Substitutions in a nanobody against an Ignisphaera MoaD/ThiS family protein

The target was a MoaD/ThiS family protein from Ignisphaera, possibly a single domain of it, and the binder was a nanobody. Every structure and binding effect described here was predicted by computation rather than measured.

Target sequence: MPKILLMGSLRNIFGCAEISLDETKEMSFTELIRKLCAKDKRFEQIFEPNGAPRPGYLVLVDQVDVRIFDDMSKILVKSESVITIIPVVHGG

Starting nanobody: EVQLVESGGGLVQAGGSLRLSCVASGITISDDIMAWYRQPPGNERDWVATIVGDQTLYADSVKGRFTVSRDNAKNTLYLQMNSLEPEDTATYYCWDSYRRIWGQGTLVTVSS

The predicted pose of the binder on its target:
Amino acid sequence: MPKILLMGSLRNIFGCAEISLDETKEMSFTELIRKLCAKDKRFEQIFEPNGAPRPGYLVLVDQVDVRIFDDMSKILVKSESVITIIPVVHGG
Amino acid sequence: EVQLVESGGGLVQAGGSLRLSCVASGITISDDIMAWYRQPPGNERDWVATIVGDQTLYADSVKGRFTVSRDNAKNTLYLQMNSLEPEDTATYYCWDSYRRIWGQGTLVTVSS
């Protein structure tokens, strides 16, 4: 069962530090994010419609920054995967 | 032209120290999400350290030995590497997450 770890101010916004995802099969990162946003609109503040993190957020899948990948639909989220979301102050 | 340019790599004996620099030009990196990755010979790039606002994050293999920091006045990201081991041998790359830019890399070789 993959899980989301929420850091910083997101813990207050969501009211928890961790969300376990009720997914039994592997799927792409972008498909997972689309499903999350459909179920919980609060994720729309973190992610753009295409699944990319908005500028104020660092998103890691198993410690790897998702922005490294040219095509985030190629990132496979497994049942043991951990997605970490860290809000940041973006300067410029 | 926008660039990240790493320097400070070289040959060092096990137990030694090196400080890597990543100088940004054409952009300002203050408050960007910045990271160091490394690519051991014949292997894929591995995450090393990330600086996120006031927070720093480290891979388990480097915790307590490496320190990532940033000097905004010099527009430079640093990686202080202490207690180097042969397993730290790799090309080290700096990464700007917002802009999705890699540096060209600097080679670190740690001899036994």
């Amino acid at each position: 069962m993959p899980k989301i770890l929420l850091m910083g101010s997101l813990r207050n916004i969501f009211g928890c530090a961790e969300i376990s995802l009720d997914e039994t099969k592997e799927m792409s990162f972008t498909e997972l994010i689309r499903k999350l946003c459909a179920k919980d609109k609060r994720f729309e503040q973190i992610f753009e419609p295409n699944g990319a993190p908005r500028p104020g957020y660092l998103v890691l899948v198993d410690q790897v920054d998702v922005r490294i990948f040219d095509d985030m639909s190629k990132i496979l989220v497994k049942s043991e995967s951990v997605i970490t979301i860290i809000p940041v102050v973006h300067g410029g | 032209e926008v660039q990240l340019v790493e320097s400070g790599g070289g040959l060092v004996q096990a137990g030694g120290s090196l400080r890597l620099s990543c100088v940004a030009s054409g952009i300002t990196i203050s408050d960007d999400i910045m990271a160091w990755y490394r690519q051991p010979p014949g292997n894929e790039r591995d995450w090393v350290a990330t600086i996120v606002g006031d927070q720093t994050l480290y891979a388990d293999s480097v915790k307590g030995r490496f320190t990532v920091s940033r000097d905004n006045a010099k527009n430079t990201l640093y990686l202080q590497m202490n207690s180097l081991e042969p397993e730290d041998t790799a090309t080290y790359y700096c990464w700007d997450s917002y802009r999705r830019i890699w540096g060209q890399g600097t080679l670190v070789t740690v001899s036994s």

The site on the target took in a strand carrying Leu58 and Leu60, the loop just before it, a loop and short helix from Gln63 to Asp70, and the C-terminal stretch from Ile86 onward. Residues are numbered sequentially along each chain, so the nanobody's numbers do not follow an antibody scheme. Each candidate was made from, and compared with, the best design up to that point, called the working design.

The first candidate carried Ser97→Leu in CDR3, where the serine had hydrogen-bonded to the target's Asp65 and Arg67. It was strongly disfavored by the calculation, and no reliable binding arrangement emerged. Leucine has no hydroxyl to maintain those bonds, and it probably put too much bulk beside the charged pair.

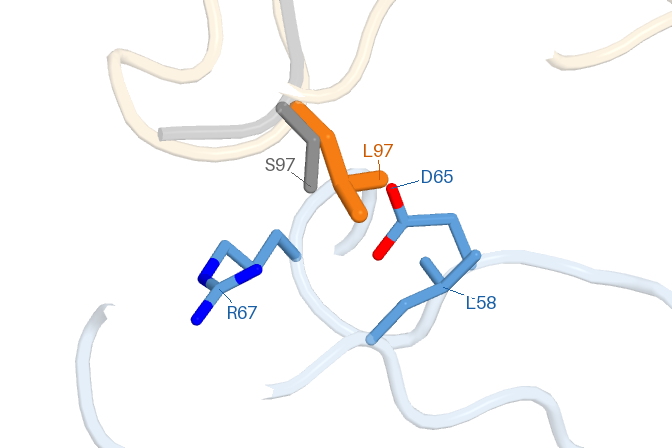
Ser97→Leu overlaid on the working design's pose near target Leu58, Asp65 and Arg67, with the old side chain gray, the new one orange and target residues blue, as in all close-ups. Dashes in these pictures mark polar contacts in a single prediction; the discussion ignores those that don't recur across predictions.

Next came Arg100→Gln, also in CDR3. The arginine had formed a salt bridge with the target's Asp70, hydrogen-bonded to the backbone of Arg67 and Phe69, and lain against Arg67. This candidate was expected to be a much weaker binder. Its placement on the target was uncertain, likely because glutamine, though polar, lacks the reach and positive charge to pair with Asp70.

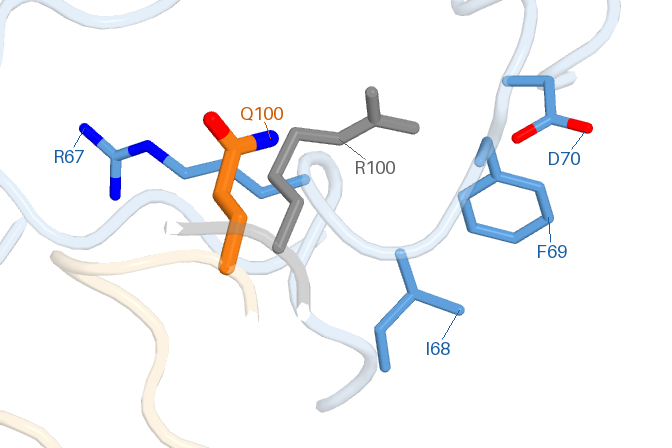
Arg100→Gln beside target Arg67, Ile68, Phe69 and Asp70.

Ser97→Glu was then combined with Arg99→Thr. The serine had bonded to the target's Asp65 and Arg67, while Arg99 of CDR3 had no lasting target contact. The pair was predicted to be highly deleterious and gave no dependable model of the complex. A longer, negative side chain next to Asp65 was a plausible cause, although the effect of Arg99→Thr could not be separated out.

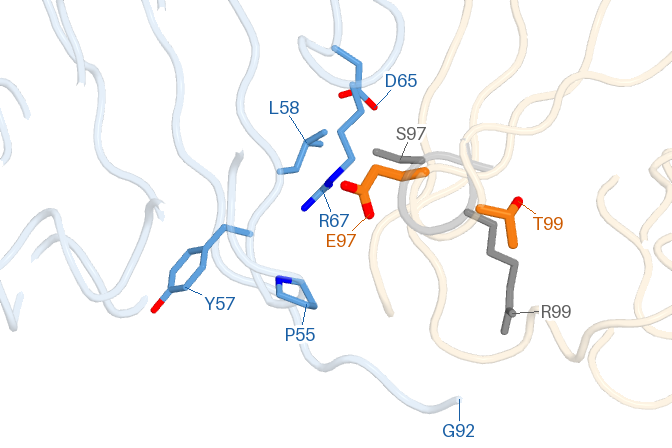
Ser97→Glu and Arg99→Thr overlaid on the working design's pose, with target Pro55, Asp65 and Arg67 among the residues drawn.

Arg100→Phe put an aromatic ring in place of the arginine that reached the target's Asp70 and nearby backbone. In silico it underperformed by a wide margin, without settling into a trustworthy pose. A ring can stack against an arginine such as the target's Arg67, but it cannot form the salt bridge or side-chain hydrogen bonds, which apparently mattered more.

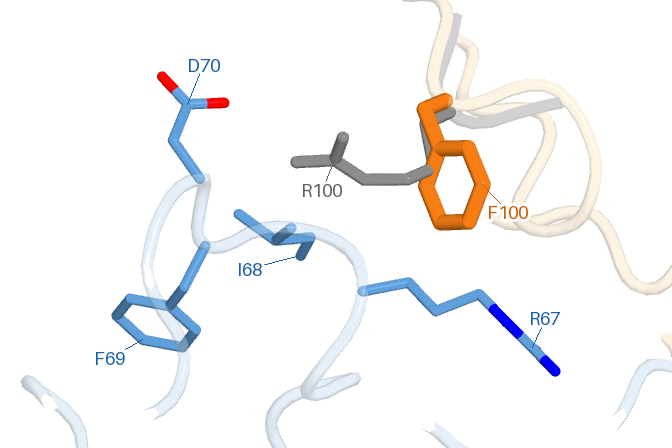
Arg100→Phe overlaid on the working design's pose beside target Arg67, Phe69 and Asp70.

Another candidate paired Arg100→Phe with Asp32→Gly in CDR1, removing the link to the target's Asp70 along with an aspartate that only grazed His90. The combination was predicted to be very harmful, and its pose was unresolved. The phenylalanine had done similar damage alone, so little could be learned about the glycine except that it offered no rescue.

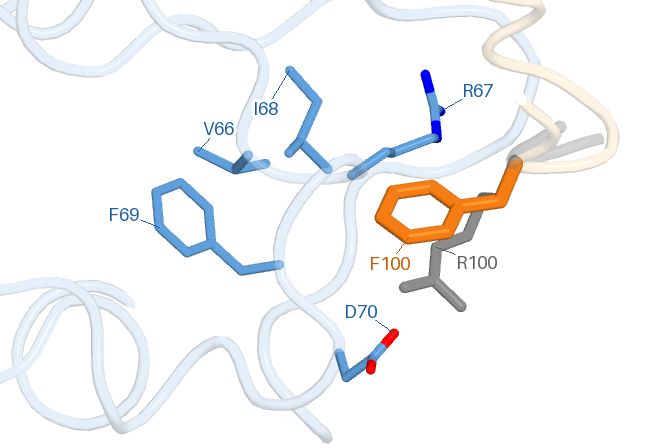
Arg100→Phe overlaid on the working design's pose, with target residues Val66 to Asp70.

With Ser97→Tyr, the hydroxyl that had bonded to the target's Asp65 and Arg67 moved to the end of a large ring. The calculation disfavored it, though less severely than the earlier substitutions here. No convincing pose was found to explain that difference. A hydroxyl so far from the backbone presumably could not stand in for serine's.

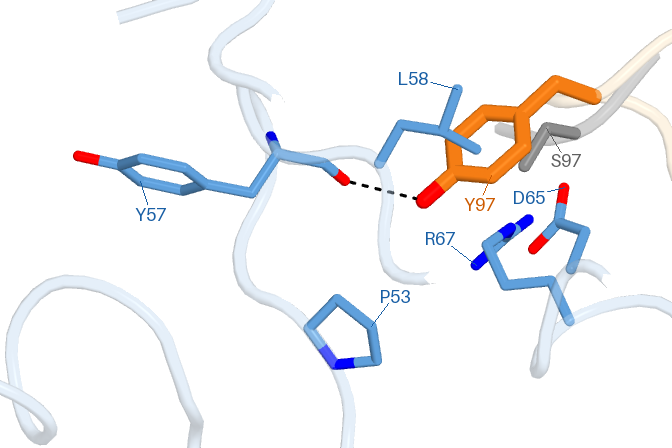
Ser97→Tyr near target Tyr57, Leu58, Asp65 and Arg67.

Asp31→Tyr in CDR1 was tried together with Tyr98→Glu in CDR3. The aspartate had rested against the target's His90, and the tyrosine against Pro55. This candidate was expected to be a stronger binder and became the working design. Tyr31 only brushed the target's Val88, whereas Glu98 hydrogen-bonded to the backbone of Gly56. A polar side chain may have suited that loop's exposed backbone better than a ring, but the gain could not be assigned to either substitution alone.

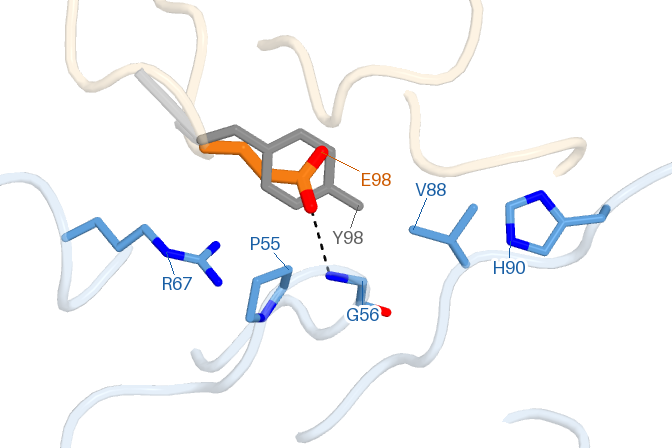
Tyr98→Glu with target Pro55, Gly56 and Arg67 among the residues drawn.

On this background, Ser97→Met replaced the hydrogen-bond partner of the target's Asp65 and Arg67 with a flexible, nonpolar chain. The substitution was predicted to be severely deleterious. The nanobody could no longer be placed with confidence, suggesting that flexibility did not make up for extra length and a missing hydroxyl.

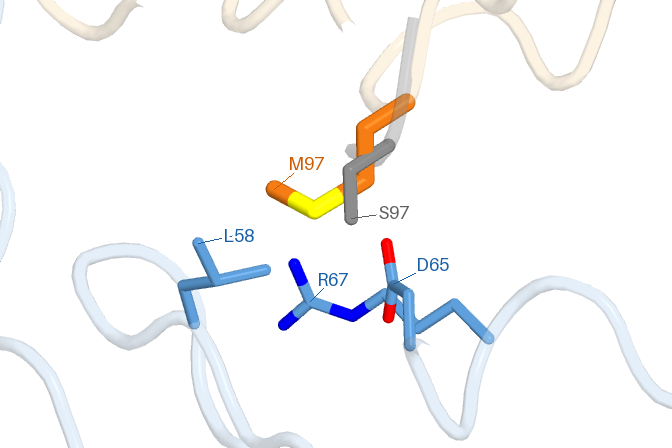
Ser97→Met near target Leu58, Asp65 and Arg67.

In CDR2, Thr50→Ser removed a methyl group from a residue in marginal contact with the target's Leu58. It was predicted to be helpful and was carried forward. Ser50 still only skimmed Leu58, but the nanobody's Ile33 gained contact with the target's Gly56. The smaller residue may have let neighboring side chains settle more closely against the target.

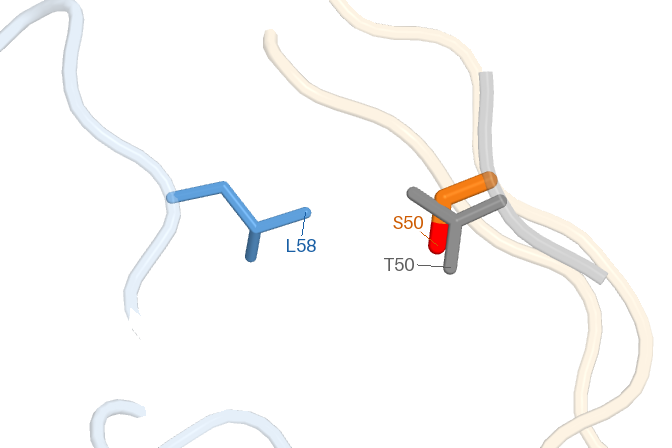
Thr50→Ser next to target Leu58.

Thr56→Leu changed a CDR2 residue that had no consistent contact with the target. The effect was predicted to be neutral, and the working design kept its threonine. Leucine found no steady partner either, so its added hydrophobic surface probably had nothing to cover.

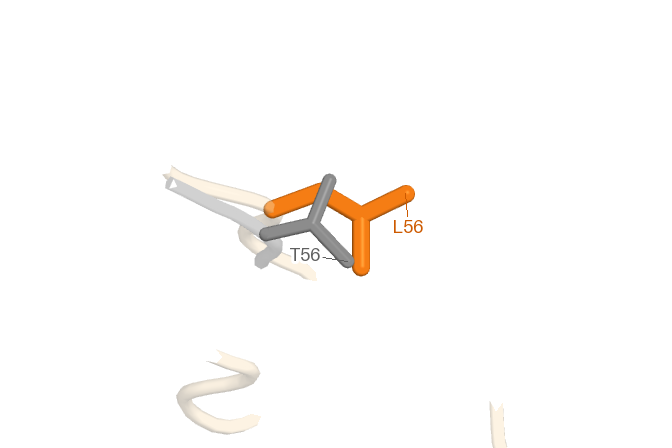
Thr56→Leu, with no target residue close enough to be drawn.

Ser97→Gln offered an amide to the target's Asp65 and Arg67 in place of serine's hydroxyl. The candidate was expected to be a far weaker binder, and its docking was unreliable. Glutamine can both donate and accept hydrogen bonds, so polarity alone seemed insufficient. Every replacement tried here was larger than serine, which pointed to a need for a polar group close to the backbone.

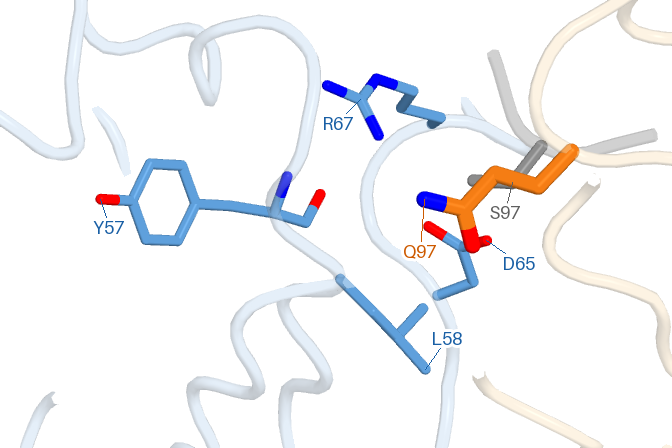
Ser97→Gln near target Tyr57, Leu58, Asp65 and Arg67.

Leu57→Val shortened a CDR2 side chain that sat against the target's Ile86. It outperformed the working design in silico and took its place. Valine kept the Ile86 contact, and the nanobody's framework residue Trp47 now reached the target's Leu60. A more compact hydrophobic residue may have allowed a closer fit across this nonpolar patch.

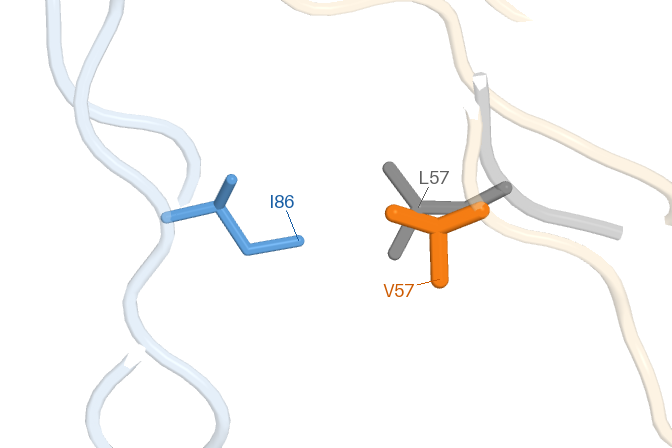
Leu57→Val against target Ile86.

The following candidate combined Ile33→Met in CDR1 with Arg100→Pro. Ile33 had nestled against the target's Gly56, Tyr57, Leu58 and Val88, while Arg100 held Asp70 and Arg67. Together they were heavily disfavored, leaving no well-defined complex. Proline removed the charge and constrained the CDR3 backbone, which could have been enough given the other Arg100 results. The methionine's own effect remained unknown.

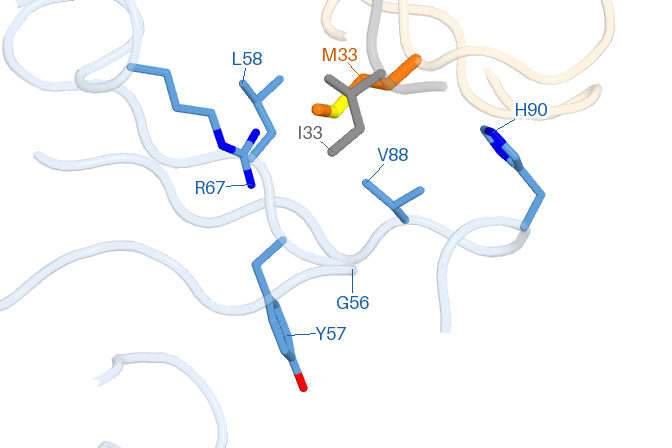
Ile33→Met among target Gly56, Tyr57, Leu58 and Val88.

Ile33→Tyr and Ser50→Lys enlarged both the residue lying on the target's Gly56 to Leu58 and Val88 and the one at the edge of Leu58. The calculation marked this pair as very harmful and produced no credible pose. Crowding, or a lysine charge buried against a hydrophobic surface, could have been responsible, but neither substitution was tested alone.

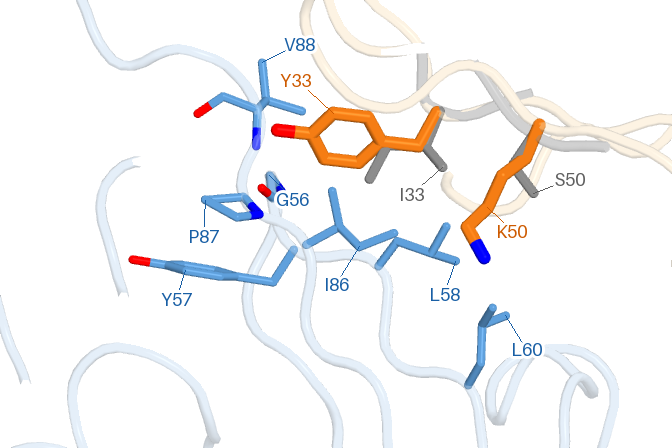
Ile33→Tyr and Ser50→Lys overlaid on the working design's pose, with target Leu58, Leu60, Ile86 and Val88 among the residues drawn.

Glu98→Asn exchanged the glutamate bonded to the backbone of the target's Gly56 for a shorter, neutral amide. This was predicted to be beneficial, and it joined the working design. Asn98 hydrogen-bonded to the backbone of Pro55 instead. The nanobody's Ile33 lost its Gly56 contact, but Asp54 in CDR2 gained a backbone-to-backbone hydrogen bond with the target's Val89 and a bond to the backbone of Gly91. Unlike glutamate, asparagine can donate to a carbonyl, and the new bond may have shifted the nanobody enough to engage the target's tail.

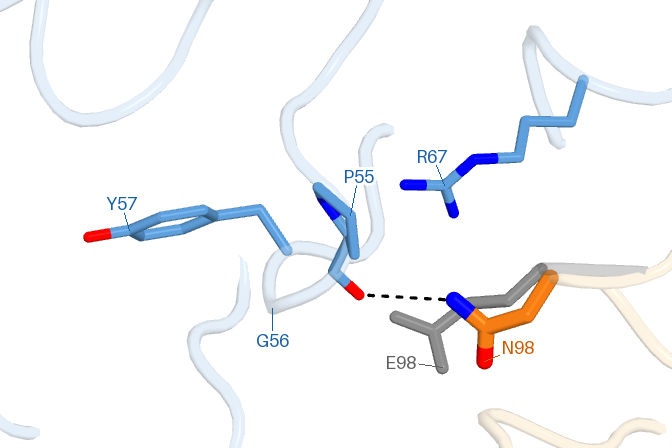
Glu98→Asn beside target Pro55, Gly56, Tyr57 and Arg67.

Gly53→Ala added a methyl group in CDR2, where the glycine had lightly touched the target's Val88 and Val89. The candidate underperformed in silico and was not kept. Ala53 did press against Val88, but the neighboring Asp54 lost its bonds to Val89 and Gly91. The methyl probably pushed the tail away or altered a turn that relied on glycine, costing more than the new contact was worth.

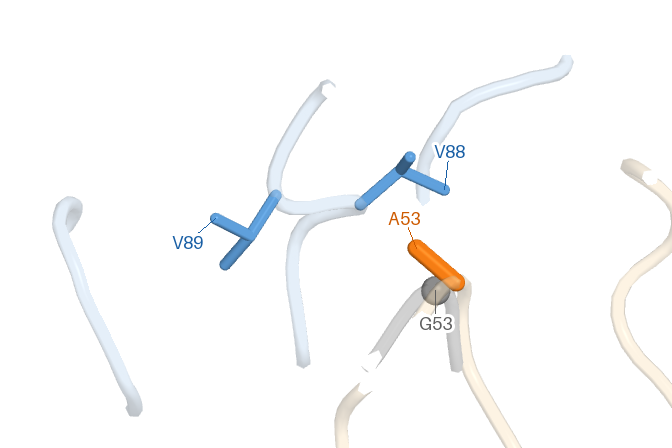
Gly53→Ala next to target Val88 and Val89.

The best design overall was the one completed by Glu98→Asn. It differed from the start by Asp31→Tyr, Thr50→Ser, Leu57→Val and Tyr98→Asn, had a confidently modelled interface, and was expected to be a much stronger binder.

Final nanobody: EVQLVESGGGLVQAGGSLRLSCVASGITISYDIMAWYRQPPGNERDWVASIVGDQTVYADSVKGRFTVSRDNAKNTLYLQMNSLEPEDTATYYCWDSNRRIWGQGTLVTVSS

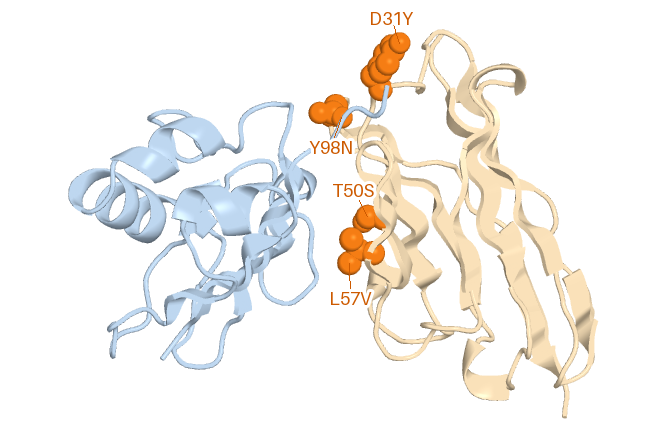
The whole final complex, with the target pale blue, the nanobody pale orange and the side chains that differ from the start as orange spheres.

Taken together, the predictions favored a binder that met the target's charged patch precisely, with a small hydroxyl at position 97 for Asp65 and Arg67 and an arginine at 100 for Asp70 and the Arg67 backbone. Around these, the nanobody's Trp95, Tyr37 and Trp102 covered the target's Ile68, with Trp95 and Tyr37 also bonding to Asp65, although none of these aromatics was varied.

On the hydrophobic face formed by the target's Leu58, Leu60, Ile86 and Val88, the calculations favored compact side chains, with Ser50 and Val57 alongside the original Ile33, Val52 and Trp47. For the target's exposed backbone, they favored a short amide at 98 to meet Pro55, and glycine at 53 so that Asp54 could reach Val89 and Gly91. The changes they argued against were enlarging Ser97, replacing Arg100, adding bulk at 53, and placing large residues at 33 and 50 together.